A minibinder against the catalytic subunit of molybdopterin synthase

The target is the catalytic subunit of molybdopterin synthase, an enzyme of molybdenum cofactor biosynthesis, from an unclassified gammaproteobacterium.

Target sequence: MGFKVLIQTEAIDFGKEHGLLQDSGDSVGAIATFFGTVRDFNETRKVESISIEHYSGMTESELKKILNEAKARWKISAGTIIHRVGKLHVGEGIVFVGIASSHRKEAFQSCDFIMDYLKTNAPLWKKERHDGGEDWVSSKESDQIFARSWEKGSY

Starting binder, 73 residues in three helices: QSAEVERQVKLAFQLAFLAKIEKKKKGSSSALFQKLIKAFEAAINYLEENASGDEDDREFIKGAKQTLRQLKQ

Predicted structure:
Amino acid sequence: MGFKVLIQTEAIDFGKEHGLLQDSGDSVGAIATFFGTVRDFNETRKVESISIEHYSGMTESELKKILNEAKARWKISAGTIIHRVGKLHVGEGIVFVGIASSHRKEAFQSCDFIMDYLKTNAPLWKKERHDGGEDWVSSKESDQIFARSWEKGSY
Amino acid sequence: QSAEVERQVKLAFQLAFLAKIEKKKKGSSSALFQKLIKAFEAAINYLEENASGDEDDREFIKGAKQTLRQLKQ
Repeated sequence: MGFKVLIQTEAIDFGKEHGLLQDSGDSVGAIATFFGTVRDFNETRKVESISIEHYSGMTESELKKILNEAKARWKISAGTIIHRVGKLHVGEGIVFVGIASSHRKEAFQSCDFIMDYLKTNAPLWKKERHDGGEDWVSSKESDQIFARSWEKGSY
Repeated sequence: QSAEVERQVKLAFQLAFLAKIEKKKKGSSSALFQKLIKAFEAAINYLEENASGDEDDREFIKGAKQTLRQLKQ
């Protein structure tokens, strides 16, 4: 009841989602949140907008699994992962992770665990638009190494 | 869930993404695209046979099959 994963095109209402975690039970003593936004630069280029893609069913399933893993590792009472897809402009929110628990240690640790997963294994692909065109954001070193192995005939 | 099932899930994501990129760059007739599609299908088959079958796994496999159909179009 207090655990959800959403993939959506709509803006994330941080205040609403925080309030839902606050109201998730009388024993809530801590809430930890992460709210990620679109920045105006990557490493070398000014970013105008991004487009985020996912694979429906595949992406949701994996986010649910990581939320369930957090539940198994920490005593948490509510948890929310919301990730946007589609076109986003600079300054818009991309991702919200919020965790409610009785004490701060569990809230911080589980939130950080989920964010580490999202940073390293996010089943979401980002294409950045800039004045020279569009490029898929690399995550790309591992994907490029993997693509080269498939070019050589590896399975 | 076994380590091999987890590896195949990650592989399925990577193959789907690479196939999409290759299709956009060089079209469906690309030899690399066809290899990626075959590998993606093999990963889906492995998961059908070996994953736990809970609701999340069923949702993943359904989504992966839909993605495969869309890529083949």

The site includes a target loop bearing Tyr55, the adjoining helix with Met58, Glu62 and Lys65, strands carrying Trp125 and Trp136, and a further helix with Phe146 and Trp150. All structures here are models, and every effect on binding is computed from them rather than measured. Each mutant is made from, and compared with, the best design so far, called the incumbent.

Mutant 1. Q1H/F60Y is disfavored by the calculation. In the starting binder, Gln1 only grazes the target's Lys65, while Phe60 of helix 3 lies against its Met58, Ser61 and Glu62. A tyrosine hydroxyl may be hard to accommodate there, but the mutant cannot be placed reliably, and the two mutations cannot be separated.

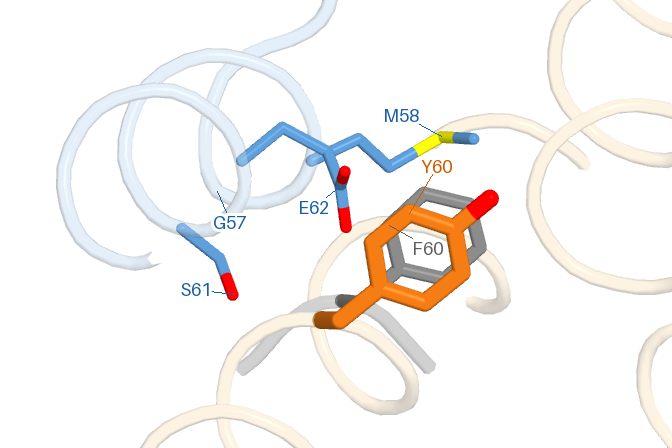
F60Y beside target Met58, Ser61 and Glu62, with the old side chain gray, the new one orange and target residues blue. Only one of the repeated predictions is pictured each time, with dashes for its possible hydrogen bonds; the discussion ignores those that don't recur across predictions.

Mutant 2. D56Y is predicted to stabilize the complex and becomes the incumbent. Binder Asp56, in helix 3, touches target Lys65 and makes a backbone hydrogen bond to Ser61. Tyrosine gives up that bond but spreads across Lys64, Lys65 and Asn68. Lysine's long hydrocarbon stem is a good surface for an aromatic ring, which may explain the gain.

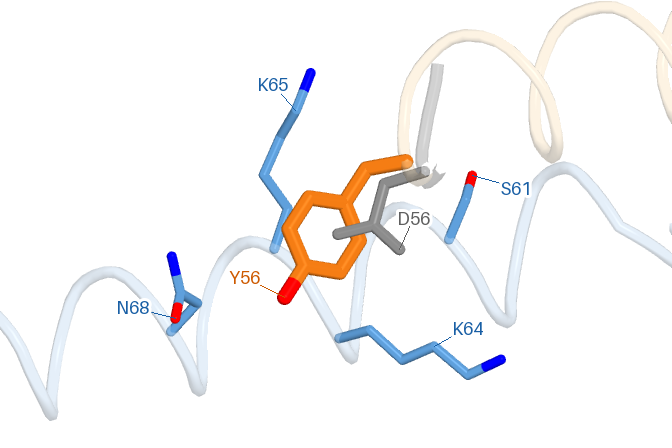
D56Y with target Ser61, Lys64, Lys65 and Asn68.

Mutant 3. For V9H/E59L, the predicted effect is negative. Val9 of binder helix 1 rests on target Glu62, which histidine scarcely reaches. In helix 3, leucine replaces Glu59 and its salt bridge to target Lys64 with packing along Gly57, Glu60, Ser61 and Lys64. Either loss could be responsible.

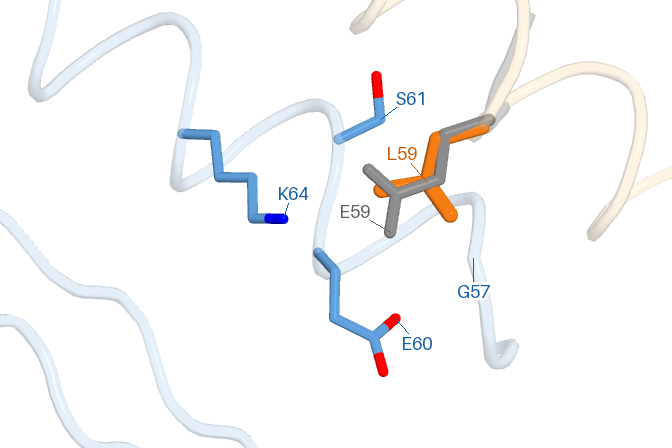
E59L with target Gly57, Glu60, Ser61 and Lys64.

Mutant 4. F17I is predicted to destabilize the complex severely. Phe17 of binder helix 1 packs against target Trp125 and Trp136, with a backbone hydrogen bond to Tyr55. Isoleucine touches Tyr55 and Trp125 but loses both the bond and Trp136. A short, branched side chain seems unable to span the two tryptophans.

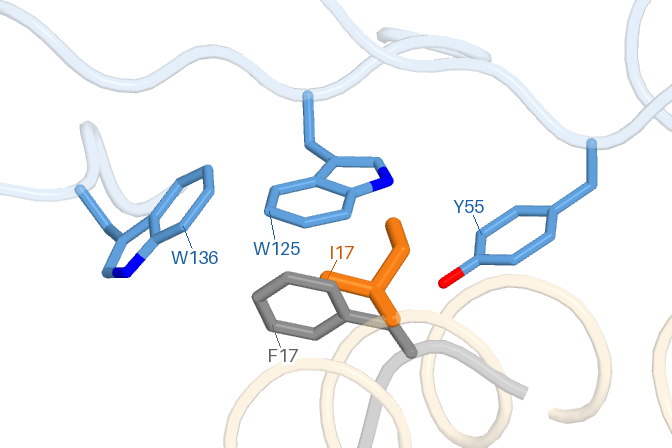
F17I with target Tyr55, Trp125 and Trp136.

Mutant 5. The calculation strongly disfavors F60L. The binder's Phe60 covers target Met58 and Glu62, and with leucine the model finds no dependable arrangement. Since this mutation is made alone, it suggests that the position needs something of phenylalanine's size and shape, beyond hydrophobicity.

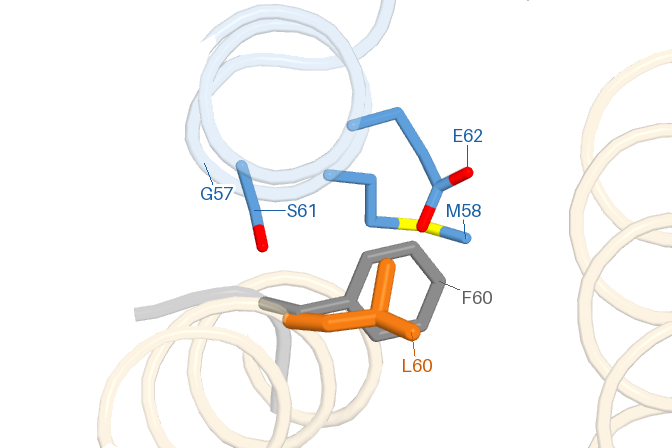
F60L with target Gly57, Met58, Ser61 and Glu62.

Mutant 6. Y56R has a negative predicted effect. Arginine regains the backbone hydrogen bond to target Ser61 and keeps Lys65, but loses the tyrosine's contacts with Lys64 and Asn68. Binder Asp57 also loses its salt bridge to Lys65, although Glu6 gains one. Both charged residues tried at binder position 56 thus cover less of this helix than the ring does, and arginine may also be repelled by the lysines.

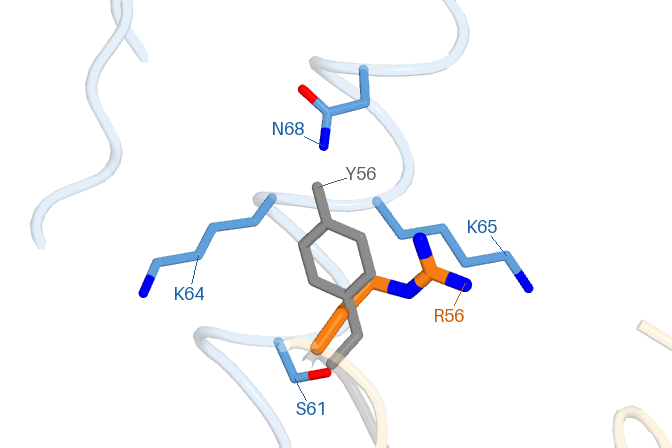
Y56R with target Ser61, Lys64, Lys65 and Asn68.

Mutant 7. F13H/A16P is predicted to destabilize the complex. Phe13 of binder helix 1 contacts target Tyr55, Met58, Thr59, Glu62, Pro123 and Trp125, of which histidine retains only Glu62 and Pro123. Proline at 16 touches Tyr55 as alanine does, but could strain the helix. The individual contributions are unresolved.

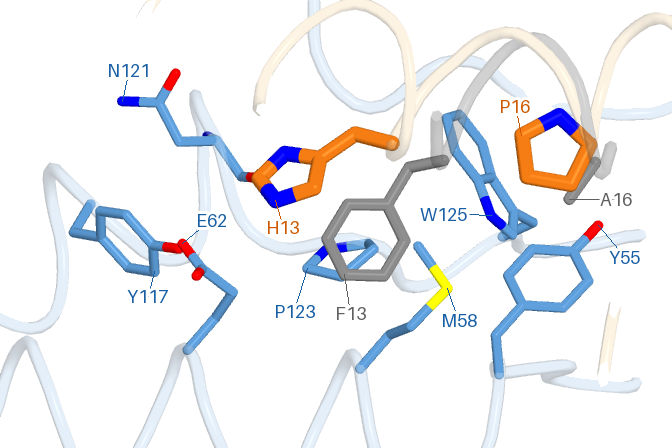
F13H/A16P with target Tyr55, Met58, Glu62, Pro123 and Trp125.

Mutant 8. F17Y is disfavored by the calculation. Tyrosine keeps target Trp125 but loses Trp136 and the backbone hydrogen bond to Tyr55. New contacts elsewhere, including binder Leu32 with target Trp150, do not compensate. The pocket appears to have little room for an added hydroxyl.

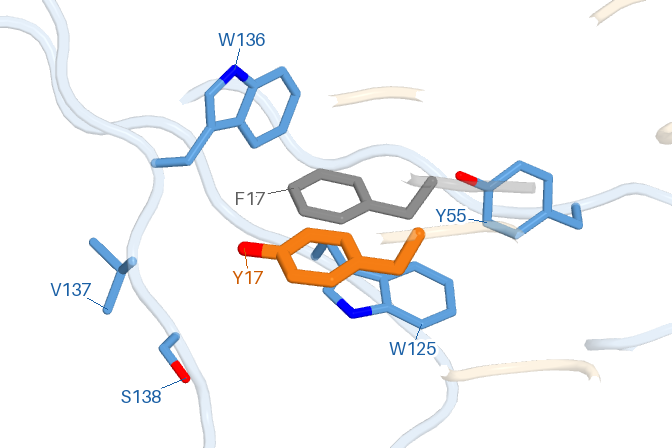
F17Y with target Tyr55, Trp125 and Trp136.

Mutant 9. E59M leaves the predicted stability essentially unchanged, and the incumbent stays. Methionine trades the salt bridge to target Lys64 for packing on Gly57, Glu60, Ser61 and Lys64, so the bridge seems replaceable. Leucine makes the same contacts in mutant 3, which casts suspicion on V9H without proving it at fault.

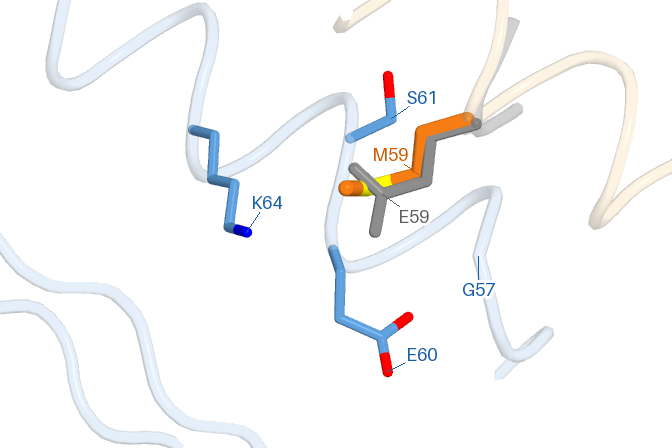
E59M with target Gly57, Glu60, Ser61 and Lys64.

Mutant 10. With T67E, the predicted effect is negative. Threonine and glutamate at this helix 3 position both pack on target Tyr55, so the contacts do not explain the result. One possibility is the cost of partly burying a charge beside the ring.

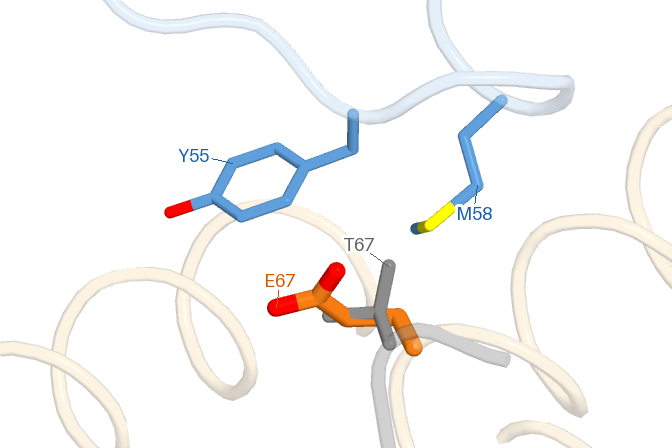
T67E with target Tyr55 and Met58.

Mutant 11. F17L is predicted to destabilize the complex. Leucine holds only target Trp125. Like isoleucine and tyrosine, it loses Trp136 and the backbone bond to Tyr55, suggesting that this pocket selects for the particular shape of phenylalanine.

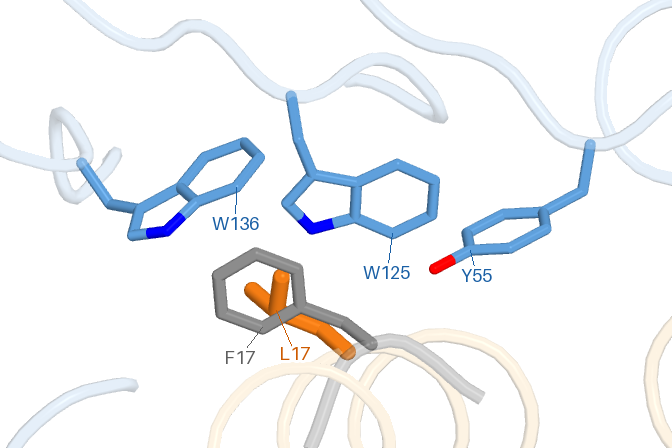
F17L with target Tyr55, Trp125 and Trp136.

Mutant 12. The calculation disfavors F13M. Methionine keeps target Glu62, Pro123 and Trp125 but lets go of Tyr55, Met58 and Thr59. Elsewhere, binder Phe40 leaves Met58 and Phe17 loses its backbone bond to Tyr55. This disturbance of neighboring contacts may contribute to the loss.

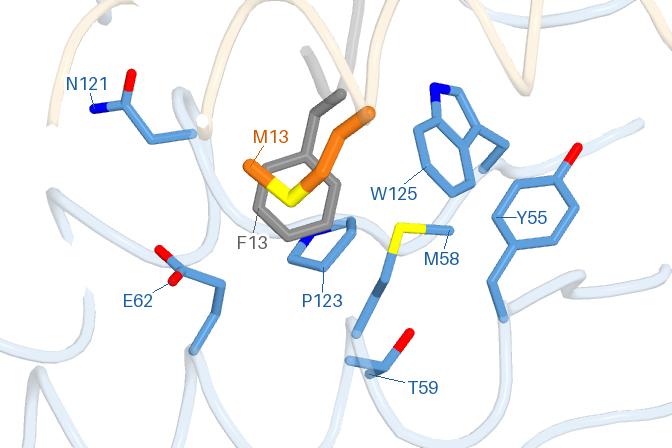
F13M with target Tyr55, Met58, Thr59, Glu62, Pro123 and Trp125.

Mutant 13. F13P is predicted to stabilize the complex greatly and becomes the new incumbent. Proline touches only target Met58 and Pro123, while binder Lys20 gains packing on target Glu53, and Thr67 on Met58. A smaller footprint does not explain so large a gain. Proline does keep Met58, unlike histidine and methionine, and its compact ring may let helix 1 seat differently.

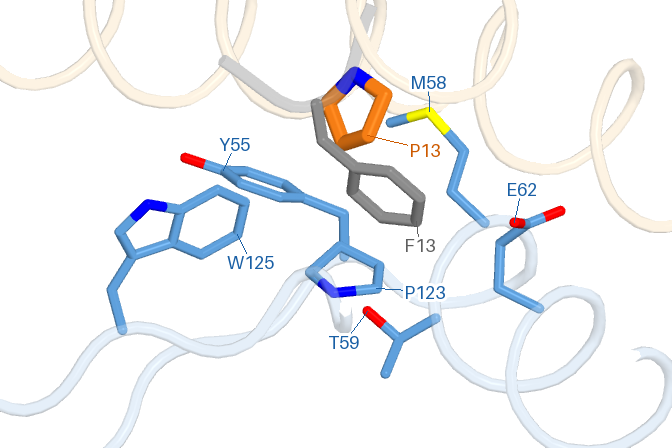
F13P with target Tyr55, Met58, Thr59, Glu62, Pro123 and Trp125.

Mutant 14. D57E/G63A has a strongly negative predicted effect. Both mutations lie in binder helix 3. Glutamate preserves the salt bridge to target Lys65, while alanine presses on Gly57 and Met58, which glycine only brushes. Binder Phe17 loses its packing on Tyr55, and Phe40 on Met58. The added methyl may wedge the surfaces apart, though it is not tested alone.

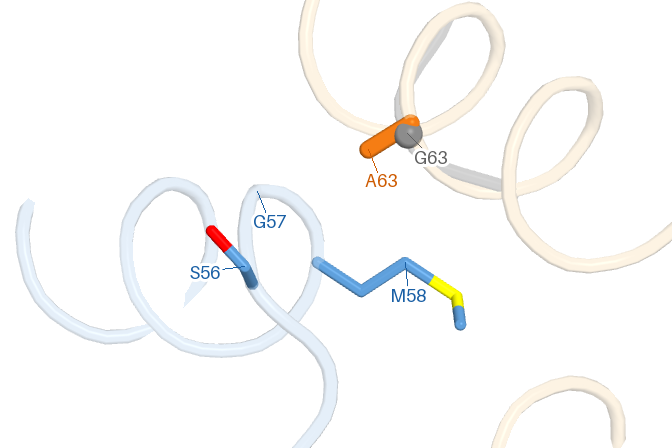
G63A with target Ser56, Gly57 and Met58, the old binder superimposed on the new pose.

Mutant 15. I21H/L36F is favored by the calculation and takes over as the incumbent. In binder helix 1, histidine keeps isoleucine's packing on target Trp136 and adds a hydrogen bond to Glu53, suiting a spot where aromatic and acidic groups meet. In helix 2, Leu36 has no consistent contact in the previous incumbent, whereas the larger phenylalanine reaches target Ala147 and Trp150. Either mutation, or both, could supply the gain.

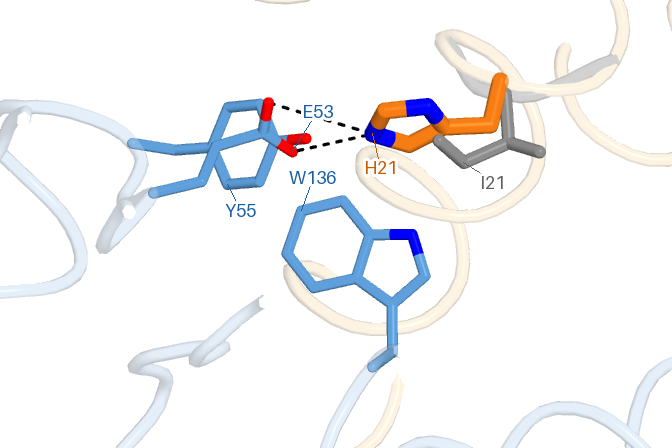
I21H with target Glu53, Tyr55 and Trp136, the old binder superimposed on the new pose.

Mutant 16. A16M is strongly disfavored by the calculation. Binder Ala16 sits against target Tyr55. Methionine keeps that contact and extends to Met58, but binder Lys20 loses its packing on Glu53. The longer side chain probably crowds a spot that alanine already fills.

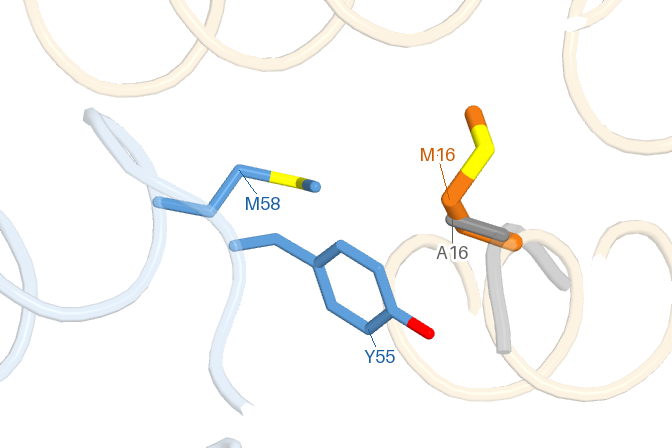
A16M with target Tyr55 and Met58.

The best design is mutant 15, which carries F13P/I21H/L36F/D56Y. Its complex is modelled with confidence and is predicted to be far more stable than the starting one.

Final sequence: QSAEVERQVKLAPQLAFLAKHEKKKKGSSSALFQKFIKAFEAAINYLEENASGDEYDREFIKGAKQTLRQLKQ

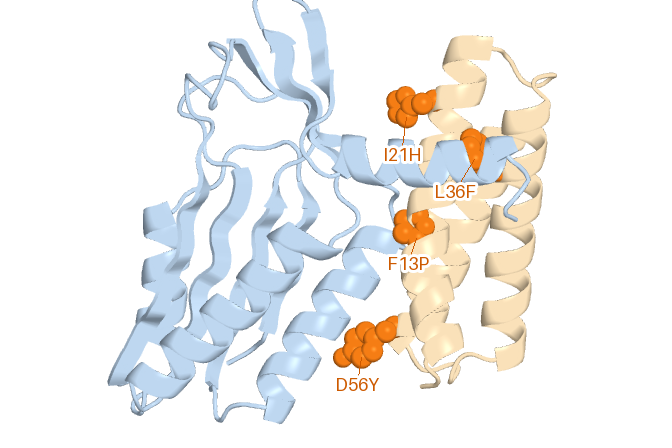
The whole final complex, with the target pale blue, the binder pale orange and side chains that differ from the start as orange spheres.

For this target, the predictions favor phenylalanine at binder position 17, against Trp125 and Trp136, and at 60, against Met58 and Glu62. They favor tyrosine at 56, lying across the target's Lys64, Lys65 and Asn68. Near the target's Tyr55, Met58 and Pro123, compact binder residues do best: proline at 13, alanine at 16 and possibly glycine at 63. Histidine at 21, beside Glu53 and Trp136, and phenylalanine at 36, on Trp150, are supported as a pair. Binder position 59 accepts glutamate or methionine.

The calculations argue against aliphatic residues or tyrosine at binder position 17, leucine at 60, charged residues at 56, methionine at 13 or 16, and glutamate at 67. A well-fitting side chain appears to matter more here than one that simply touches more of the target.